# Reading the interface of an integrase-binding minibinder

The binder covers one face of a bacterial integrase: a set of strands bearing aromatic and small side chains, bordered by loops and by the N-terminal segment of the chain shown. The 89-residue minibinder lays its second and third helices across this surface.

Target sequence: MPRPDAVRRVKSYSAADGYVYQYYFFEGNRAQRSGSPGGEFTYAISTDRRSAFPFKIFVKQSALDAWAKLNGRPLTSSEEYAVAKMRLFQAFDEGSVQAPPDGQQAAEVLVDESNLEELLKQLGI

Starting binder: SGAVLRELERMMREVERLFREAQRNMGIPRDIYDFLLLLFGTAYKGLDKAQRGEASPAEKEALRTILRFIRHFLRELLGAYAREVEAAQ

Predicted starting complex, target first:
Amino acid sequence: MPRPDAVRRVKSYSAADGYVYQYYFFEGNRAQRSGSPGGEFTYAISTDRRSAFPFKIFVKQSALDAWAKLNGRPLTSSEEYAVAKMRLFQAFDEGSVQAPPDGQQAAEVLVDESNLEELLKQLGI
Amino acid sequence: SGAVLRELERMMREVERLFREAQRNMGIPRDIYDFLLLLFGTAYKGLDKAQRGEASPAEKEALRTILRFIRHFLRELLGAYAREVEAAQ
């Protein structure tokens, strides 16, 4: 249900590493990594309330296809978004969400064949 | 390249214009305002570095992404404001 204000809220996540992350979902797009297609989910993250940086989750299509073959249906768009968000929370809890060093690309994490089912189990799927 | 820098400068001016418009026409919710200030601060630092010729291509892309975030926030705010004004008539 949409809120009366039309603008999504900036949210906070209290991670296992002791930090509180502010995060905001920006967009999901179809993308590629080294020729492998997938969904790219981009967030704006702040860890220190002084700056923000982009952080990405790439969900490999090969993992989604493998899951769909085993389970007789594709994941929905909402389920893919939820998987990417669960992966982000996992990255927060691992302490792996950090602003990239100067001169380097935005950090990202992957959803692939090795972790998709575990993420889905956490979502009750 | 100079074309990328000019694009980033145009984007910065666009988001500054949108921000002034939002400030003139509406109250910005506190949590959104605070996050916009973080995004603008980050964008200004990135643009300054790019103007000095010291930004890598990856840093320029990060700057573009931040400017797109700011534009998205401001367009959503101004769109919501316009709908509220129209509904009140």

Nothing here is measured in a laboratory; all structures and outcomes are computed predictions. Each variant is compared with the parent, the best design so far, and its substitutions carry forward only where stated. Target residues are labelled as such, and all others belong to the binder.

## The strand face and its adjoining loop

Problem 1. I32 grazes target V7, R8 and V10, while F69 rests on target F26, T42, Y43, A44 and P54. Does I32Y with F69W lose or gain predicted affinity?

Solution. It loses predicted affinity, and the variant cannot be placed reliably on the target. Two larger side chains may crowd the interface, but their effects cannot be separated.

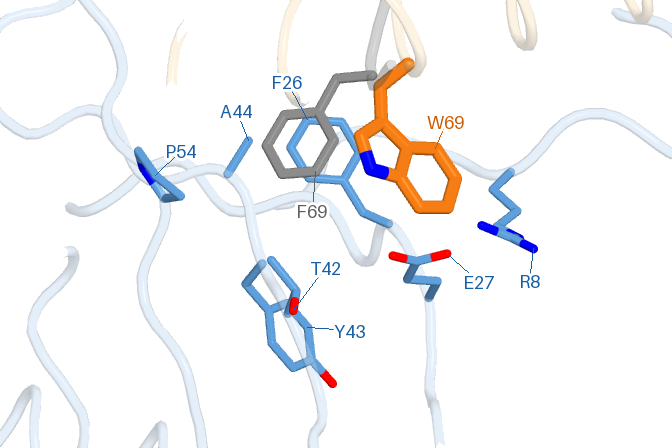
F69W is shown with the old side chain gray, the new one orange, and target residues including F26, A44 and P54 blue. Here and below, any dashes link polar atoms that lie close in one sampled model; a bond that most other predictions lack is treated as absent in the text.

Problem 2. Loop residue G27 has no lasting target contact, and L38 in helix 2 lies against target R49, R50 and S51. Does G27E with L38I weaken or strengthen binding?

Solution. It greatly strengthens predicted binding, and both substitutions carry forward. E27 finds no regular partner, while I38 adds target A52. Isoleucine may fit this target loop better, although neither substitution is tested alone.

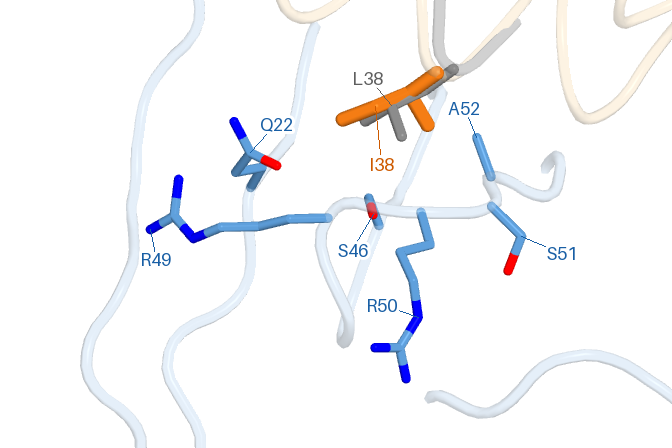
L38I is shown beside target R49, R50, S51 and A52.

Problem 3. In helix 2, F35 contacts target V10, Q22 and A44, and I38 contacts target R49 through A52. Is F35N with I38E a help, a hindrance or neither?

Solution. A severe hindrance to predicted binding, leaving no dependable model of the complex. Polar side chains probably cannot replace the packing of these two hydrophobic ones.

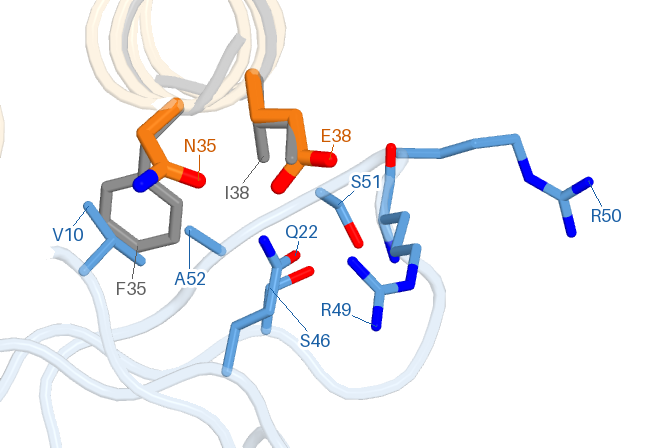
F35N and I38E are overlaid on the parent's pose near target V10, Q22 and R49 through A52.

## The flanking loops

Problem 4. In helix 3, E59 touches the similarly charged target D102 and hydrogen-bonds to the backbone of target G103, while E84 touches target M1. With only E59Q and E84A changed, would binding remain the same?

Solution. No, it is predicted to decrease. Q59 hydrogen-bonds to target D102 but releases target G103, and A84 has no lasting contact. These losses may outweigh any relief from charge repulsion.

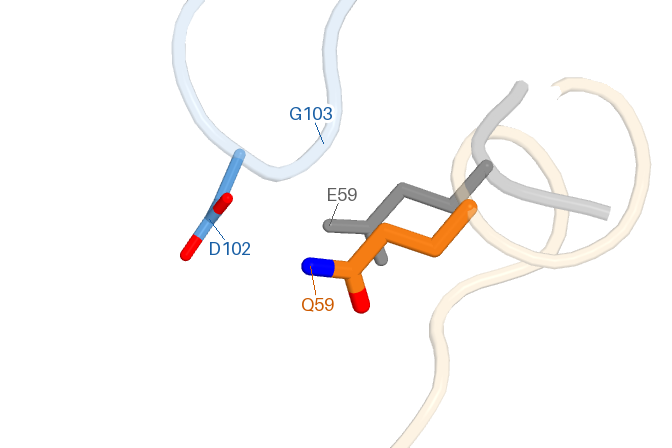
E59Q is shown with target D102 and G103.

Problem 5. L39 in helix 2 only brushes target A52, as R83 in helix 3 does target A6. Is L39I with R83A expected to keep, gain or lose binding?

Solution. It is expected to lose a great deal. I39 still brushes target A52, A83 has no partner, and F69 loses target T42 and P54. The interface may shift, but the local contacts do not explain so large a drop.

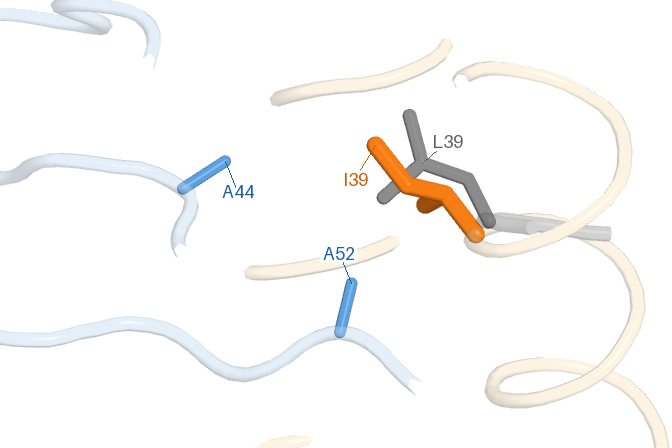
L39I is shown near target A44 and A52.

Problem 6. A80 in helix 3 sits against target P4. Does A80V lose or gain affinity?

Solution. It loses predicted affinity. V80 reaches target P4 and A6, but I32 parts from target V7. The extra bulk may displace the target's N-terminal segment, and valine also suits helices less well than alanine.

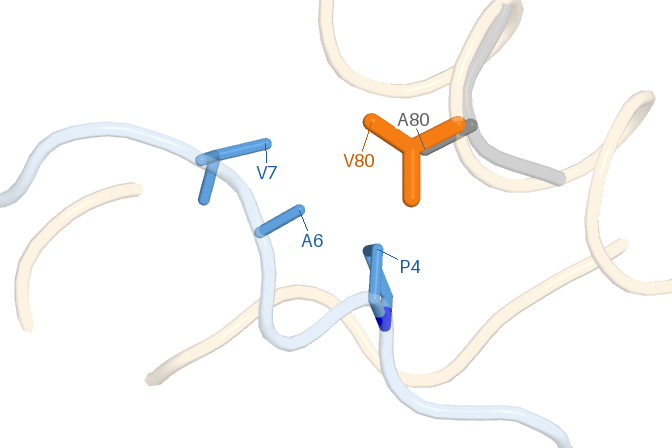
A80V is shown with target P4, A6 and V7.

Problem 7. E59 lies against target D102 and G103, bonding to the latter's backbone. Does E59Q alone weaken or strengthen binding?

Solution. It weakens modelled binding. Q59 only skims those two residues. Both variants containing Q59 lose the backbone hydrogen bond, which suggests that glutamate is useful here despite its acidic neighbour.

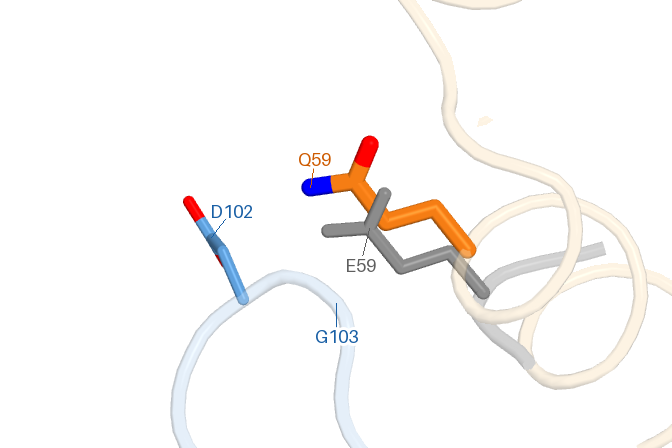
E59Q is shown beside target D102 and G103.

Problem 8. I32 in helix 2 contacts target V7, and Y81 in helix 3 contacts target M1. Is I32Y with Y81Q a help, a hindrance or neither?

Solution. A major hindrance to predicted binding. Y32 retains target V7, but Q81 hardly reaches target M1, and D31 loses a hydrogen bond to the backbone of target V10. Either added bulk at 32 or the missing ring at 81 could be responsible.

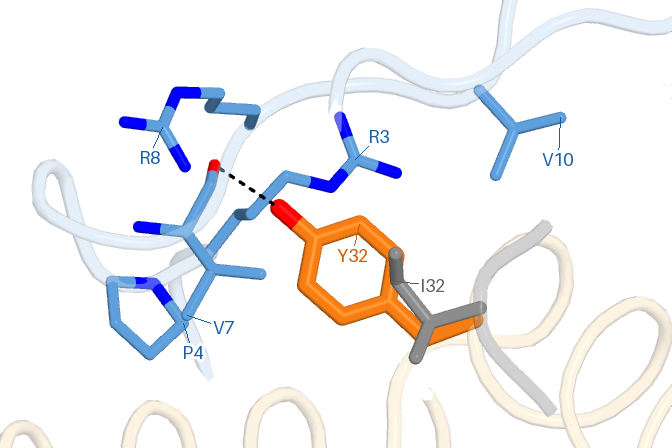
I32Y is shown near target V7, R8 and V10.

## Helix 2 and the loop before it

Problem 9. F35 spans target V10, Q22 and A44. If F35H were the only change, would binding remain the same?

Solution. No, predicted binding falls sharply. H35 retains only target V10. The smaller, more polar ring probably fills this partly hydrophobic site poorly.

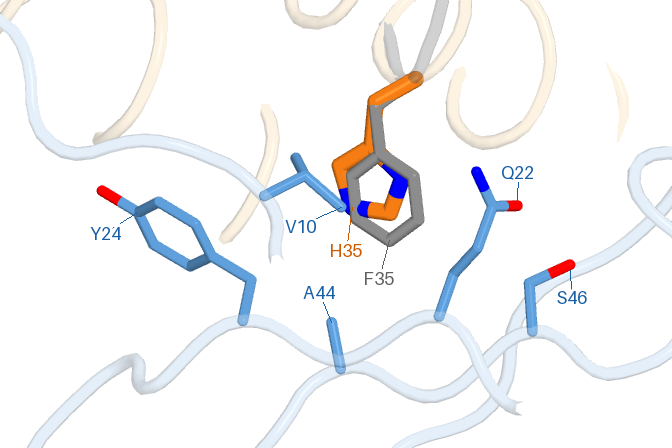
F35H is shown among target V10, Q22, Y24 and A44.

Problem 10. The parent still has F35 against target V10, Q22 and A44. Is F35I expected to keep, gain or lose binding?

Solution. A large loss is expected, and no trustworthy bound arrangement emerges. Hydrophobicity alone seems insufficient: taken with histidine and asparagine, isoleucine points to a need for phenylalanine's broad nonpolar ring.

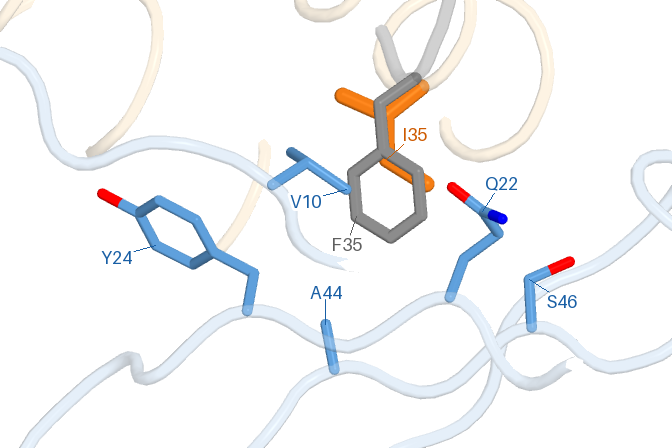
F35I is shown among target V10, Q22, Y24 and A44.

Problem 11. E27, in the loop before helix 2, has no consistent target partner. Does E27F lose or gain affinity?

Solution. It loses computed affinity. F27 merely grazes target P2, and nearby P29 loses target R3. A hydrophobic ring probably finds too little to bury itself against here.

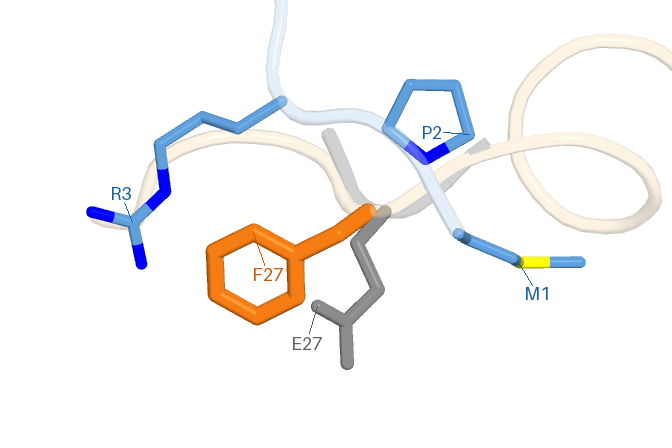
E27F is shown near target M1, P2 and R3.

Problem 12. Binder T42 hydrogen-bonds to the backbone of target A52. Does T42D weaken or strengthen binding?

Solution. It weakens predicted binding markedly. D42 keeps a bond to that backbone and touches target S51, while K49 loses its salt bridge to target D102. Partly burying a charge may cost more than the hydrogen bond repays.

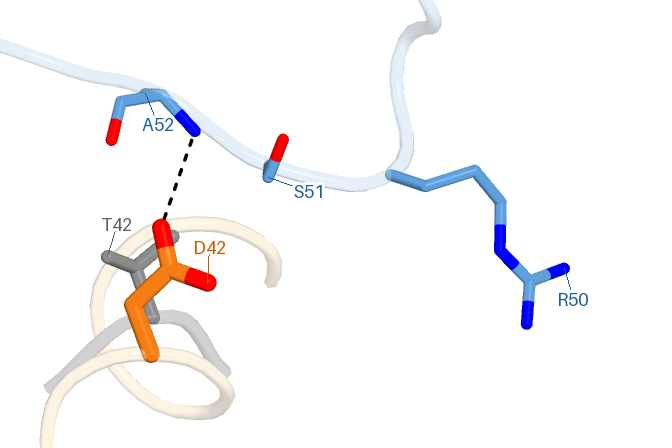
T42D is shown beside target R50, S51 and A52.

## Helix 3 and the target's N-terminal segment

Problem 13. R68 leans on target F26 and forms a salt bridge with target E27, while E84 touches target M1. Is R68A with E84R a help, a hindrance or neither?

Solution. A large hindrance to modelled binding. R84 forms a salt bridge with target D5, but A68 has none and scarcely meets target F26. Losing arginine's packing and charge at 68 is a plausible cause, though it is not isolated.

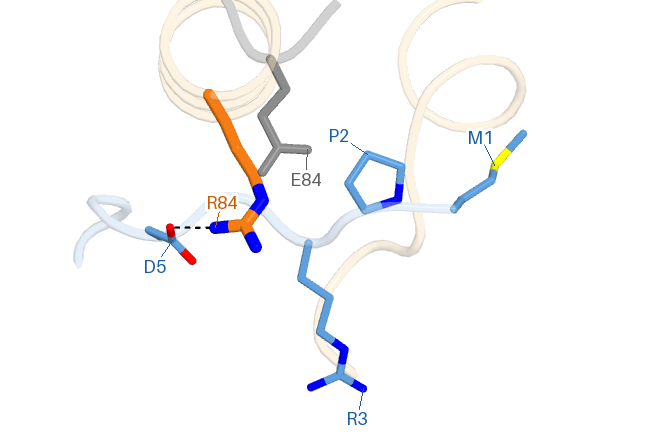
E84R is shown with target M1, P2, R3 and D5.

Problem 14. N25 in helix 1 makes no sustained target contact. If N25K were the only change, would binding remain the same?

Solution. No, it is predicted to increase, and N25K joins the parent. K25 only brushes target M1 and P2, but binder E27 gains a backbone hydrogen bond with target P2, and P29 meets target P4. The benefit may be indirect, although these contacts also appear in a variant that fares worse.

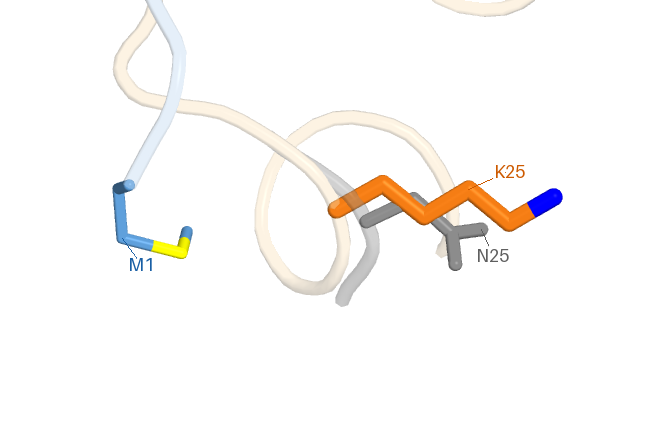
N25K is shown near target M1.

Problem 15. F69 covers target F26, T42, A44 and P54, and L77 touches target V7. Is F69M with L77H expected to keep, gain or lose binding?

Solution. It is expected to lose heavily. M69 retains all but target T42, and H77 still meets target V7, while binder E27 loses its backbone bond. A polar ring may suit the target valine poorly, but methionine could contribute too.

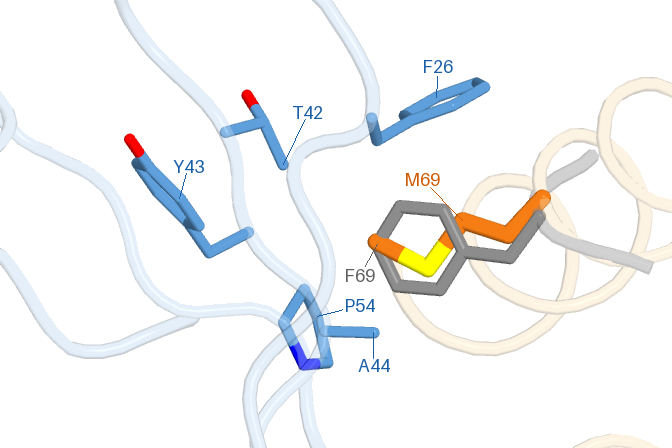
F69M is shown against target F26, T42, A44 and P54.

Problem 16. Y81 now rests on target P2. Does Y81Q alone lose or gain affinity?

Solution. It loses a great deal of predicted affinity. Q81 makes only glancing contact with target P2 and P4. Aromatic rings stack well against proline, and glutamine probably cannot supply that surface.

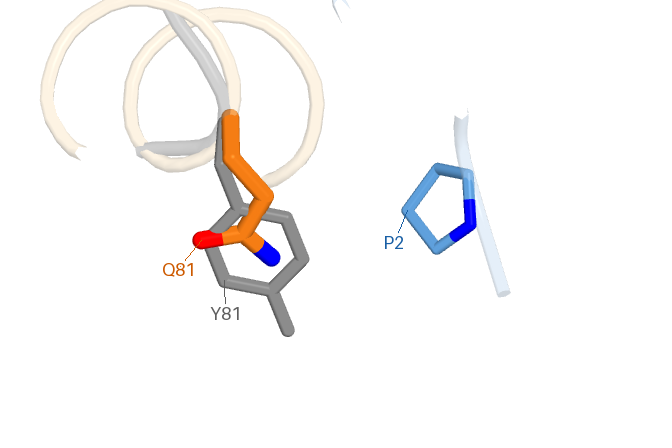
Y81Q is shown beside target P2.

Problem 17. L77 contacts target V7, and Y81 contacts target P2. Does L77F with Y81V weaken or strengthen binding?

Solution. It greatly weakens computed binding. F77 touches target P4 and V7, while V81 meets target P4 instead of P2. Every variant lacking Y81 fares much worse, which implicates the tyrosine's loss without clearing L77F.

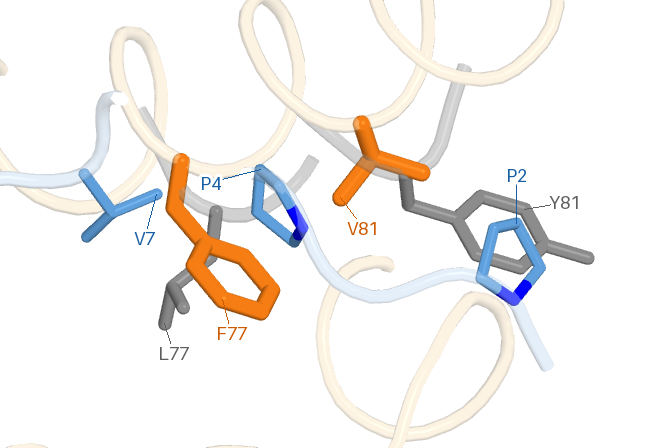
L77F and Y81V are shown with target P2, P4 and V7.

Problem 18. A62 has no regular target contact, while F69 covers target F26, T42, A44 and P54. Is A62I with F69I a help, a hindrance or neither?

Solution. A help to predicted binding, and both carry forward. I62 reaches target P54, P100 and Q105, and I69 lies on target Y24, F26 and A44. The larger residue at 62 may fill empty space and complement the smaller one at 69, but the credit belongs to the pair.

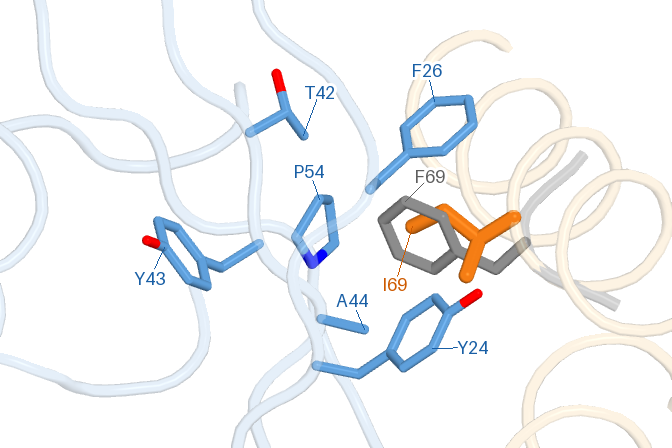
F69I is shown with target Y24, F26, A44 and P54.

Problem 19. H72 hydrogen-bonds to target R8 and touches target Y24 and F26. E84 touches target P4 and bonds to the backbone of the similarly charged target D5. With only H72L and E84Q changed, would binding remain the same?

Solution. Yes, predicted binding is about the same, and the parent stays. L72 keeps only target F26, while Q84 keeps target P4 and bonds to the backbone of target R3. New polar contacts from E76 to target R8 and Y24 may offset the losses.

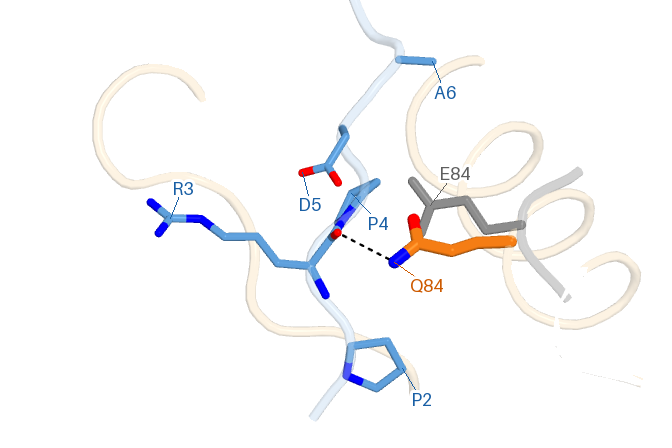
E84Q is shown near target R3, P4 and D5.

## The whole interface

The best design is variant 18, which carries N25K, G27E, L38I, A62I and F69I. Its interface is confidently modelled, and it is predicted to bind far better than the start.

Final binder: SGAVLRELERMMREVERLFREAQRKMEIPRDIYDFLLILFGTAYKGLDKAQRGEASPAEKEILRTILRIIRHFLRELLGAYAREVEAAQ

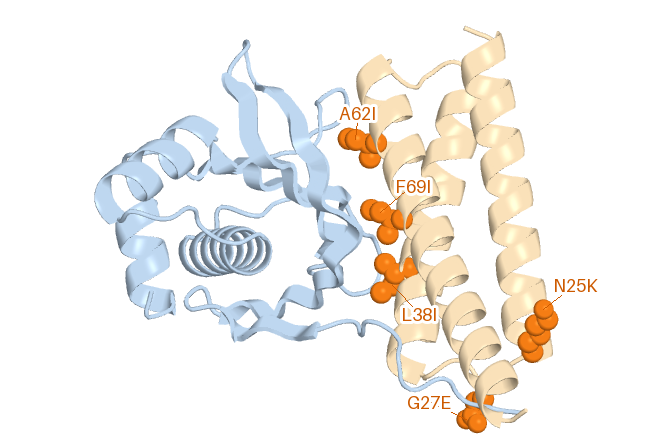
The final complex is shown with the target pale blue, the binder pale orange and the side chains that differ from the start as orange spheres.

The predictions favor a hydrophobic centre with closely matched shapes. On helix 2, that means phenylalanine at 35 against target V10, Q22, Y24 and A44, and isoleucine at 38 (tested with G27E) against the target's R49 to A52 loop. On helix 3, isoleucines at 62 and 69 work as a pair, and tyrosine at 81 covers target P2.

Around that centre, they favor a neutral hydrogen-bonding threonine at 42, glutamate at 59, lysine at 25 and a small residue at 80, and probably arginine at 68 opposite target E27. Positions 72 and 84 tolerate at least one joint change. The predictions discourage removing the rings at 35 or 81, placing an acid at 42 or an aromatic ring at 27, and trading E59 for glutamine merely because a like charge sits nearby.